# Fitting an antibody to a bacterial DUF1830 protein

The target was a bacterial protein containing DUF1830, a domain of unknown function. The binder was an antibody Fv, the paired variable domains of a heavy and a light chain.

Target sequence: MLKFNLETSFVVCINNQEYQASLEVRKIYQIIPDSRAAEHQFIRVIDESGEDYLYPVAYFVPIELPKAVEVIFA

Starting antibody: VH: QVQLQESGPGLVKPSETLSLTCTVSGYSITSVYNDNWIRQPFGKGLEWMGYISFTGITTFNPSLKNRVTISRDTSKNQFSLKLSSVTAADTAVYYCARRDIIKIGDYWGQGTTVTVSS VL: DIQMTQSPSSLSASVGDRVTITCRASQDRTIDLNWYQQKPGKAPKLLIYYVDSLQSGVPSRFSGSGSGTDYTFTISSLQPEDIATYFCQQRYRGLRTFGGGTKLEIK

Here is the predicted structure of the unmutated complex.
Amino acid sequence: MLKFNLETSFVVCINNQEYQASLEVRKIYQIIPDSRAAEHQFIRVIDESGEDYLYPVAYFVPIELPKAVEVIFA
Amino acid sequence: QVQLQESGPGLVKPSETLSLTCTVSGYSITSVYNDNWIRQPFGKGLEWMGYISFTGITTFNPSLKNRVTISRDTSKNQFSLKLSSVTAADTAVYYCARRDIIKIGDYWGQGTTVTVSS
Amino acid sequence: DIQMTQSPSSLSASVGDRVTITCRASQDRTIDLNWYQQKPGKAPKLLIYYVDSLQSGVPSRFSGSGSGTDYTFTISSLQPEDIATYFCQQRYRGLRTFGGGTKLEIK
Repeated sequence: MLKFNLETSFVVCINNQEYQASLEVRKIYQIIPDSRAAEHQFIRVIDESGEDYLYPVAYFVPIELPKAVEVIFA
Repeated sequence: QVQLQESGPGLVKPSETLSLTCTVSGYSITSVYNDNWIRQPFGKGLEWMGYISFTGITTFNPSLKNRVTISRDTSKNQFSLKLSSVTAADTAVYYCARRDIIKIGDYWGQGTTVTVSS
Repeated sequence: DIQMTQSPSSLSASVGDRVTITCRASQDRTIDLNWYQQKPGKAPKLLIYYVDSLQSGVPSRFSGSGSGTDYTFTISSLQPEDIATYFCQQRYRGLRTFGGGTKLEIK
């Protein structure tokens, strides 16, 4: 099971309670490192709006993507 | 480097629609960004008007949402502002700006003055 | 609808002084707050993002702090080139709200 760290770039949403307009469960999202957010148990996610926002870290699981998939997010 | 330039009429009559275009040029090393319009009445503060994301999602300032439209023409590297039913209160310097979300890039045009006058 | 109250509206200080500008949000929703510098006749420039992160190329004399509804921007030792108007900006669920600005003058 992957841990969140400075190199984690992608997560899978496993919970979207109170965020149904911006997150879809089972969908992969790109994240941006934010150490202040991490201190508060948040993670900075580029959501369905196409912008980055803070979400509870517990709503996500980190994932490593094959390079062929990563290029779709670039 | 990414460069932005506003263009459009400097004078607009009351009740008409203000229309501006922002042309983006230069190298972009990321495809994850949002494009914003911000205005500033002379001698006053900044007011964010809205954005269009790289995915095409738009969000507008609630105080302006019934009058603001933002669109993008990716084939021309342009995004545009329309502000309907203008009054003298809409006289301001209008800025376009791009925020590179991944690298926290912050790019602004030089601003263009739009005057609303009879 | 979140309002940002920025104070003071203007400030005069000497070179070398410590300068402090504050922003207060009308509601405790601010965890994503930015500070911009605008020199006369120029577009704004981002100095600090995410409350306390310095933008690339910004001198270390600039800093930000705060949480909840109260946020602070500090210049540790004022320099002549720091004459500008400073704006805070809150970002929340797509919406951006600027503070009213602080015009900084150097005697």

The site centred on two strands, one carrying F42, R44 and I46 and the other running from G50 to L54, joined by a turn at E48 and S49. Q30, I32, D34 and the helical R36 lay alongside. Target residues have no prefix here, while H: and L: mark the antibody's heavy and light chains, numbered sequentially along each.

All structures and outcomes below were computed, so they are forecasts of binding and not measurements. Each step applied one or more swaps to the working design, the best one so far, and was compared with it.

## The light chain's third loop

The first step was L:Y92F, which removed the hydroxyl from a tyrosine with no steady hold on the target. The modelled interaction stayed about the same. The phenylalanine made no lasting contact either, so the hydroxyl probably mattered little. The tyrosine was kept.

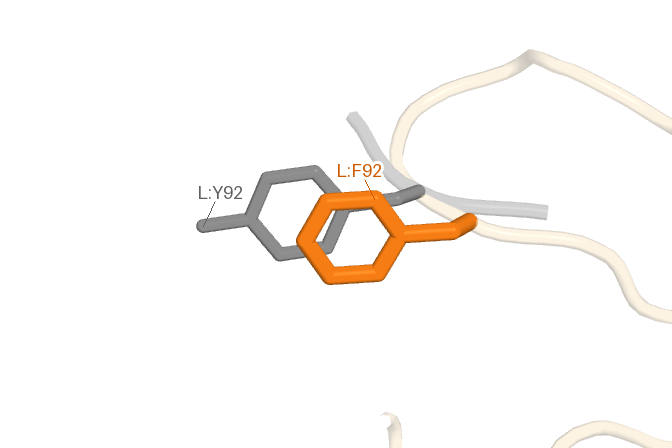
L:Y92F, with no target residue near enough to draw; in these close-ups the old side chain is gray, the new one orange and any target residues blue. Each close-up shows one of several predicted models, with close polar atoms joined by dashes; the description keeps to bonds found in a majority of the models.

Further along the loop, L:R96A cut back an arginine that formed a salt bridge with E51. The variant was predicted to bind more weakly and was dropped. It could not be placed on the target with confidence. Alanine has neither the charge nor the reach to pair with E51, which likely explains the loss.

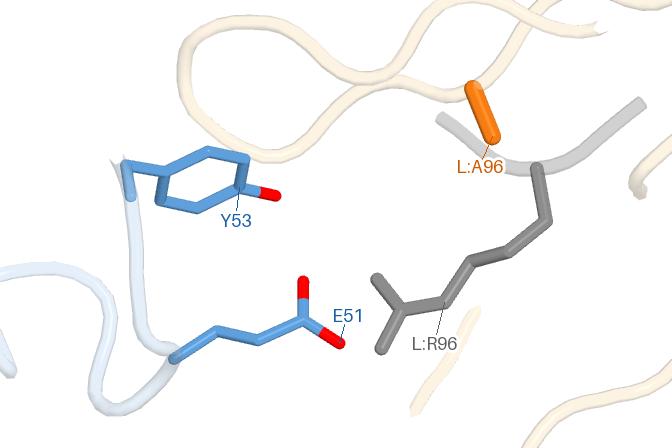
L:R96A beside target residues E51 and Y53.

## The S49 turn and the edges of the site

Next came H:T55L, H:I57V and L:T30I together. H:T55 only grazed E48, S49 and G50, H:I57 rested against S49, and L:T30 had no regular partner. The combination outperformed in silico and became the working design.

H:L55 now lay against G50, H:V57 kept the contact with S49, and L:I30 reached F42. Trading two threonines for greasier side chains plausibly buried more surface, since glycine leaves its backbone exposed and phenylalanine offers a nonpolar ring. No single swap could be given the credit.

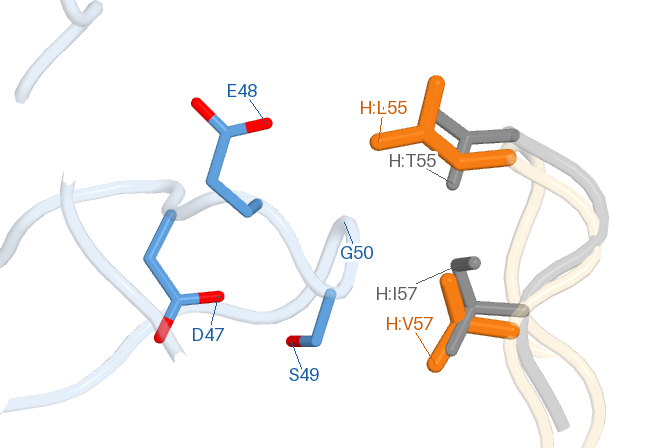
H:T55L and H:I57V near target residues D47, E48, S49 and G50.

The following step paired H:I102V with L:D52E. The isoleucine had leaned on I32, and the aspartate had made a salt bridge with R36. The predicted effect was neutral, and neither swap was kept.

The valine only brushed Q30 and I46, while the glutamate lay against R36 without the salt bridge. Elsewhere H:V32 met I46 and L:R93 left Y19. These gains and losses may have cancelled out.

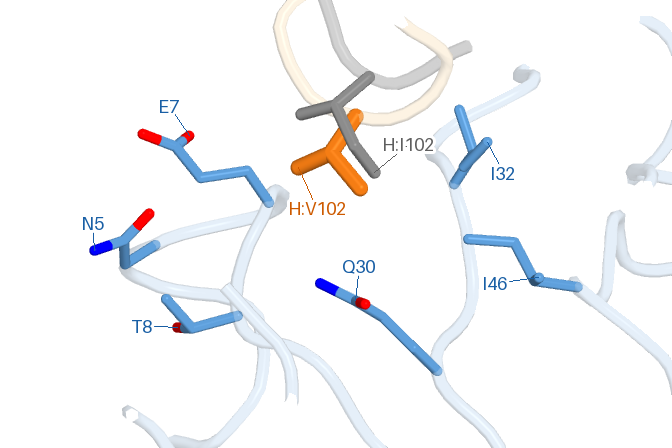
H:I102V with nearby target residues, including Q30, I32 and I46.

## Around R44 and the E51–L54 stretch

L:D32K, L:Y50E and L:V51D altered the light chain's charges. L:D32 had formed a salt bridge with R44 while sitting near the like-charged D52. L:Y50 had rested on R44 and hydrogen-bonded to D52, and L:V51 had touched R36.

The modelled interaction got far weaker, with no reliable placement, and all three swaps were discarded. Lysine would face a positive R44, and glutamate would replace an aromatic ring with a negative charge near D52. Either could have hurt, though their effects were not separated from that of L:V51D.

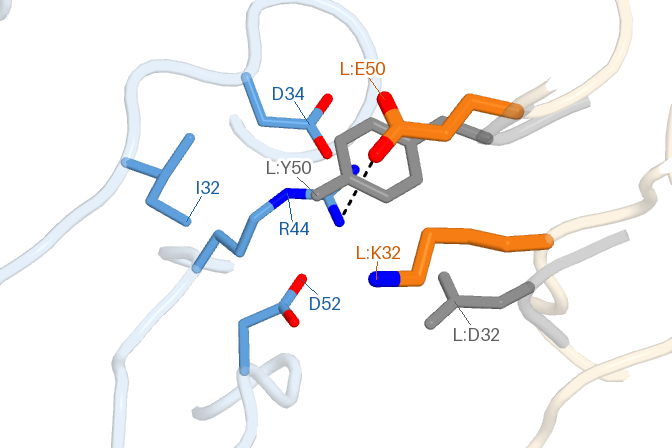
L:Y50E and L:D32K among target residues I32, D34, R44 and D52.

L:G94F put a large ring on a glycine whose backbone hydrogen-bonded to Y53. This underperformed in silico, so the glycine stayed. The phenylalanine found no stable contact, and the backbone bond to Y53 passed to L:R93. That shift suggests the loop had to rearrange to accommodate a side chain.

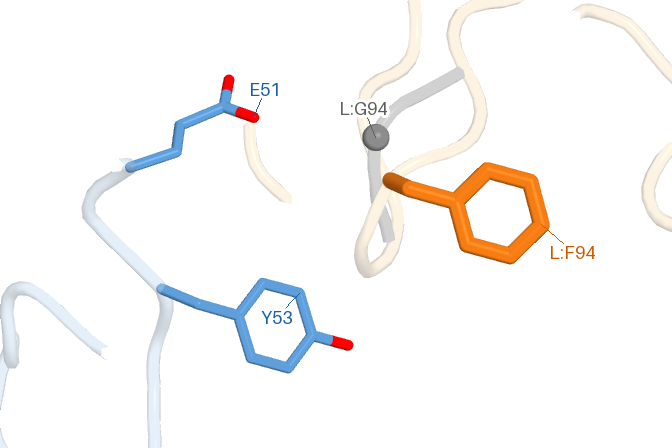
L:G94F next to target residues E51 and Y53.

Another step combined H:I101E, L:D32N and L:G94D. H:I101 had nestled against I46 and D52, L:D32 had paired with R44, and L:G94 had held its backbone bond to Y53. The predicted effect was strongly negative, and the working design stood.

No trustworthy structure of the complex emerged. The likely problems included a glutamate between a hydrophobic residue and an acid, a neutralized partner for R44, and the loss of the glycine. Their individual shares remained unknown.

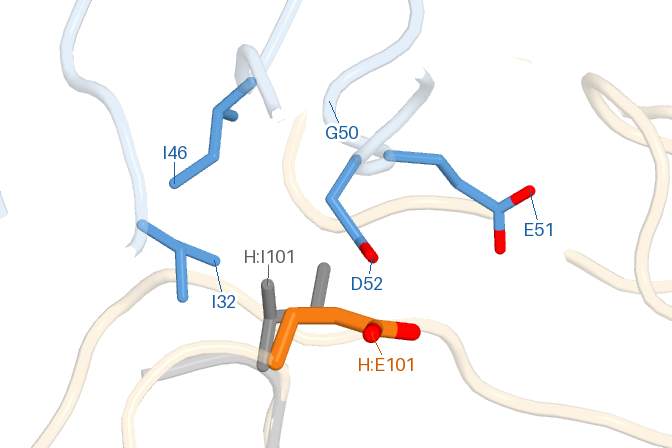
H:I101E, overlaid on the earlier design's pose, with target residues I32, I46, G50, E51 and D52.

L:D32Y came alone, replacing the aspartate that paired with R44 and sat close to D52. The variant was predicted to bind more weakly and was set aside.

The tyrosine did make contacts, lying against R44 and L54 and hydrogen-bonding to the L54 backbone. But the salt bridge was gone, H:N34 no longer packed against E51, and L:R93 lost Y19. A small acid apparently suited this spot better than a ring, even with D52 nearby.

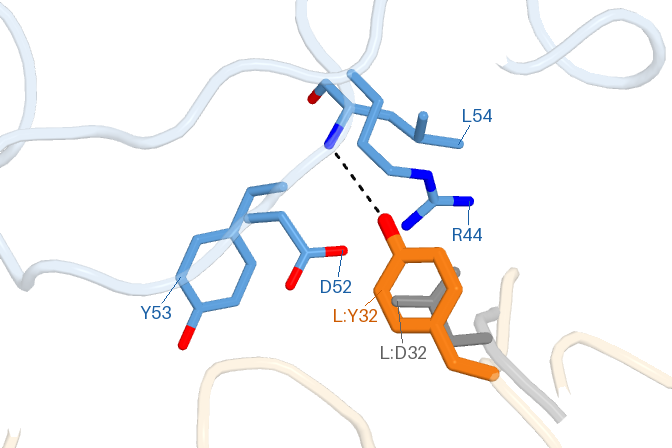
L:D32Y with target residues R44, D52, Y53 and L54.

H:S53D, H:V57F and L:Y50L then changed both chains. H:S53 had hydrogen-bonded to the S49 backbone and touched G50, H:V57 had sat against S49, and L:Y50 had engaged R44 and D52. This design underperformed by a wide margin in silico and was not carried forward.

Its position on the target was uncertain. Aspartate normally cannot donate a hydrogen bond as serine does, phenylalanine may have crowded the turn, and leucine offers R44 no flat aromatic face. Any of these could have contributed.

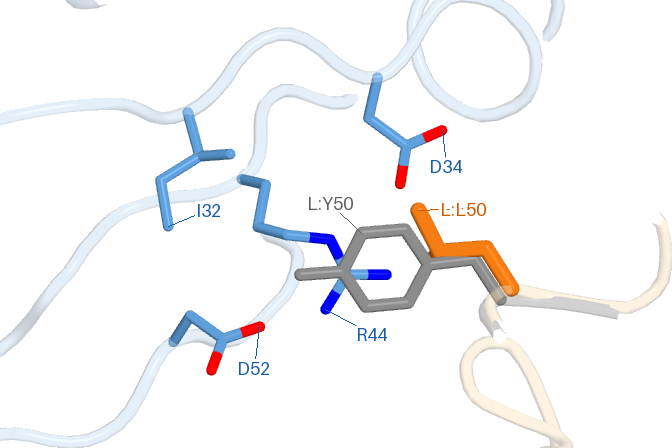
L:Y50L, overlaid on the earlier design's pose, with target residues I32, D34, R44 and D52.

## Where the loops meet S49, E51 and I32

H:V57L lengthened the side chain resting on S49. The modelled interaction got weaker, and the valine was retained. Leucine still touched S49, but H:S53 lost its packing against G50. Valine and the original isoleucine both branch close to the backbone, so leucine's different shape may have nudged the loop off the turn.

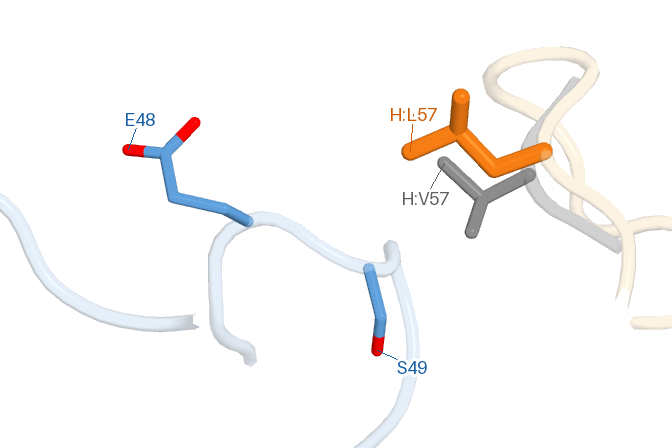
H:V57L beside target residues E48 and S49.

H:N34Y and L:G94I enlarged two residues at once. The asparagine had packed against E51 and hydrogen-bonded to it, and the glycine had bonded to Y53 through its backbone. Predicted binding was much weaker, so both swaps were rejected.

No convincing binding arrangement was found. Tyrosine may have been too bulky for the space by E51, but L:G94 had already proved sensitive on its own, so the loss could not be pinned on H:N34Y.

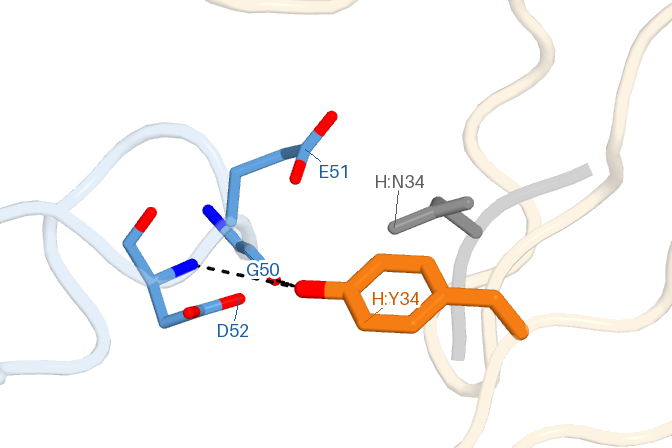
H:N34Y near target residues G50, E51 and D52.

H:I102L moved the branch point of the side chain that touched I32. The variant was predicted to bind more tightly and became the working design.

The leucine settled against Q30 instead, and H:V32 gained contact with I46. That second contact had also appeared in the neutral step containing H:I102V. The likelier explanation was therefore leucine's fit against Q30, which valine had only brushed.

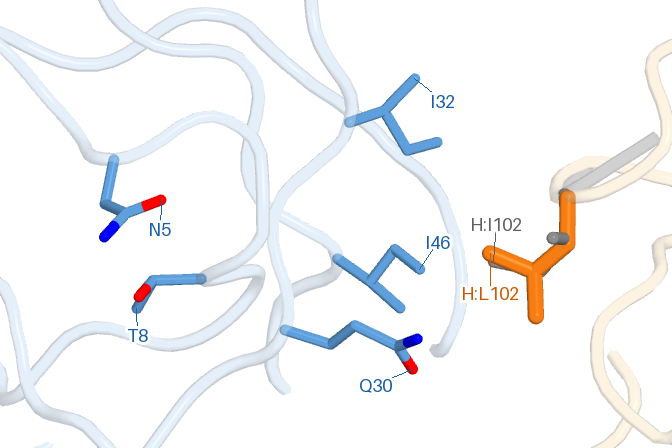
H:I102L with nearby target residues, including Q30, I32 and I46.

## The D34–R44 patch, Y53 and the target's tail

H:D106E was combined with L:Y50W. The aspartate had no consistent target contact, while the tyrosine lay on R44 and hydrogen-bonded to D52. The predicted effect was positive, and both swaps entered the working design.

The tryptophan gave up the bond to D52 but covered D34 as well as R44. Its broader ring was a plausible source of the gain, as aromatic faces pack well against arginine. H:E106 stayed clear of the target, although an indirect contribution could not be excluded.

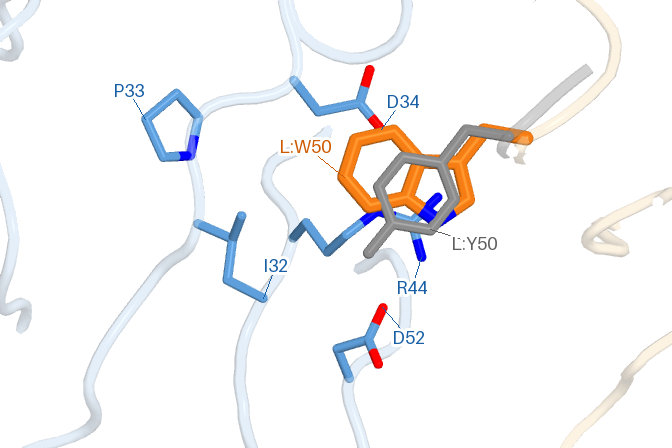
L:Y50W among target residues I32, P33, D34, R44 and D52.

L:G94Q placed a flexible, polar side chain on the glycine bonded to Y53. It underperformed in silico and was left out. Glutamine lost the backbone bond and only skimmed S49, while L:W50 gained I32 and L:R93 lost Y19. With both an aromatic and a polar replacement faring poorly, the position probably depended on glycine's small size or backbone freedom.

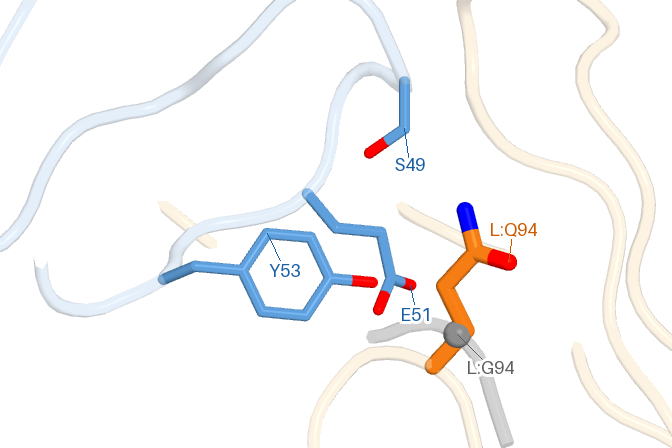
L:G94Q with target residues S49, E51 and Y53.

H:S31K came together with the reversal L:W50Y. The serine had lightly touched F73 and A74 at the target's tail, and the tryptophan had covered D34 and R44. The modelled interaction weakened, leaving the working design unchanged.

Lysine only grazed A74. Tyrosine regained its bond to D52 and kept R44, but lost D34. This fitted a preference for tryptophan, though the lysine may also have carried a cost.

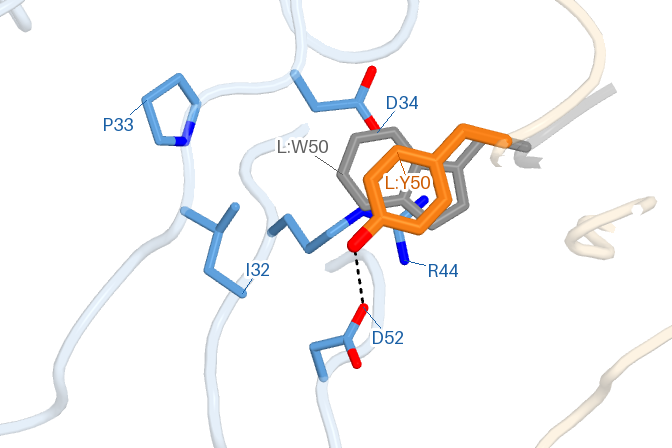
L:W50Y among target residues I32, P33, D34, R44 and D52.

## The whole interface

The best design carried H:T55L, H:I57V, H:I102L, H:D106E, L:T30I and L:Y50W. It was predicted to bind far more tightly than the starting antibody, with moderate confidence in the modelled interface.

Final antibody: VH: QVQLQESGPGLVKPSETLSLTCTVSGYSITSVYNDNWIRQPFGKGLEWMGYISFLGVTTFNPSLKNRVTISRDTSKNQFSLKLSSVTAADTAVYYCARRDILKIGEYWGQGTTVTVSS VL: DIQMTQSPSSLSASVGDRVTITCRASQDRIIDLNWYQQKPGKAPKLLIYWVDSLQSGVPSRFSGSGSGTDYTFTISSLQPEDIATYFCQQRYRGLRTFGGGTKLEIK

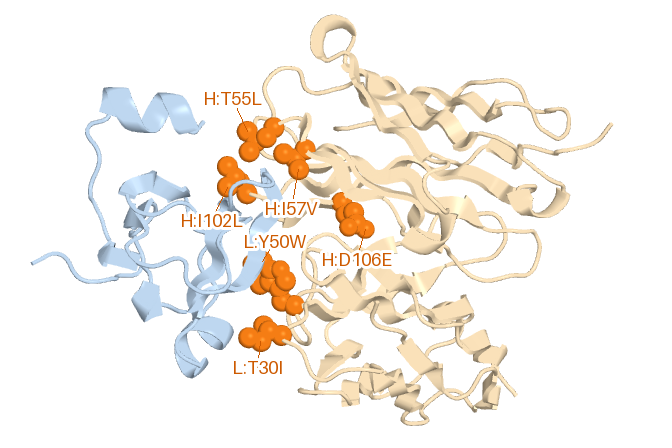
The final complex, with the target pale blue, the antibody pale orange and side chains that differ from the start shown as orange spheres.

The predictions favored a binder that keeps complementary charges at the centre of the site: arginine at L:96 for E51 and aspartate at L:32 for R44. They also favored glycine at L:94, bonding to Y53 through its backbone. The final model had further support, never tested in isolation, from L:R91 at E51 and D52, H:N34 and H:Y51 at E51, H:S53 at S49, H:I101 at I46 and L:D52 at R36.

Around that centre, they favored well-fitted nonpolar side chains, most clearly leucine at H:102 against Q30 and valine over leucine at H:57. Leucine at H:55 over G50, isoleucine at L:30 by F42 and tryptophan at L:50 across D34 and R44 were supported only in combination with other swaps. The computed results argued against giving up the salt bridges from L:R96 and L:D32, adding a side chain at L:94 and, less certainly, placing new acids near the target's acidic E51 and D52.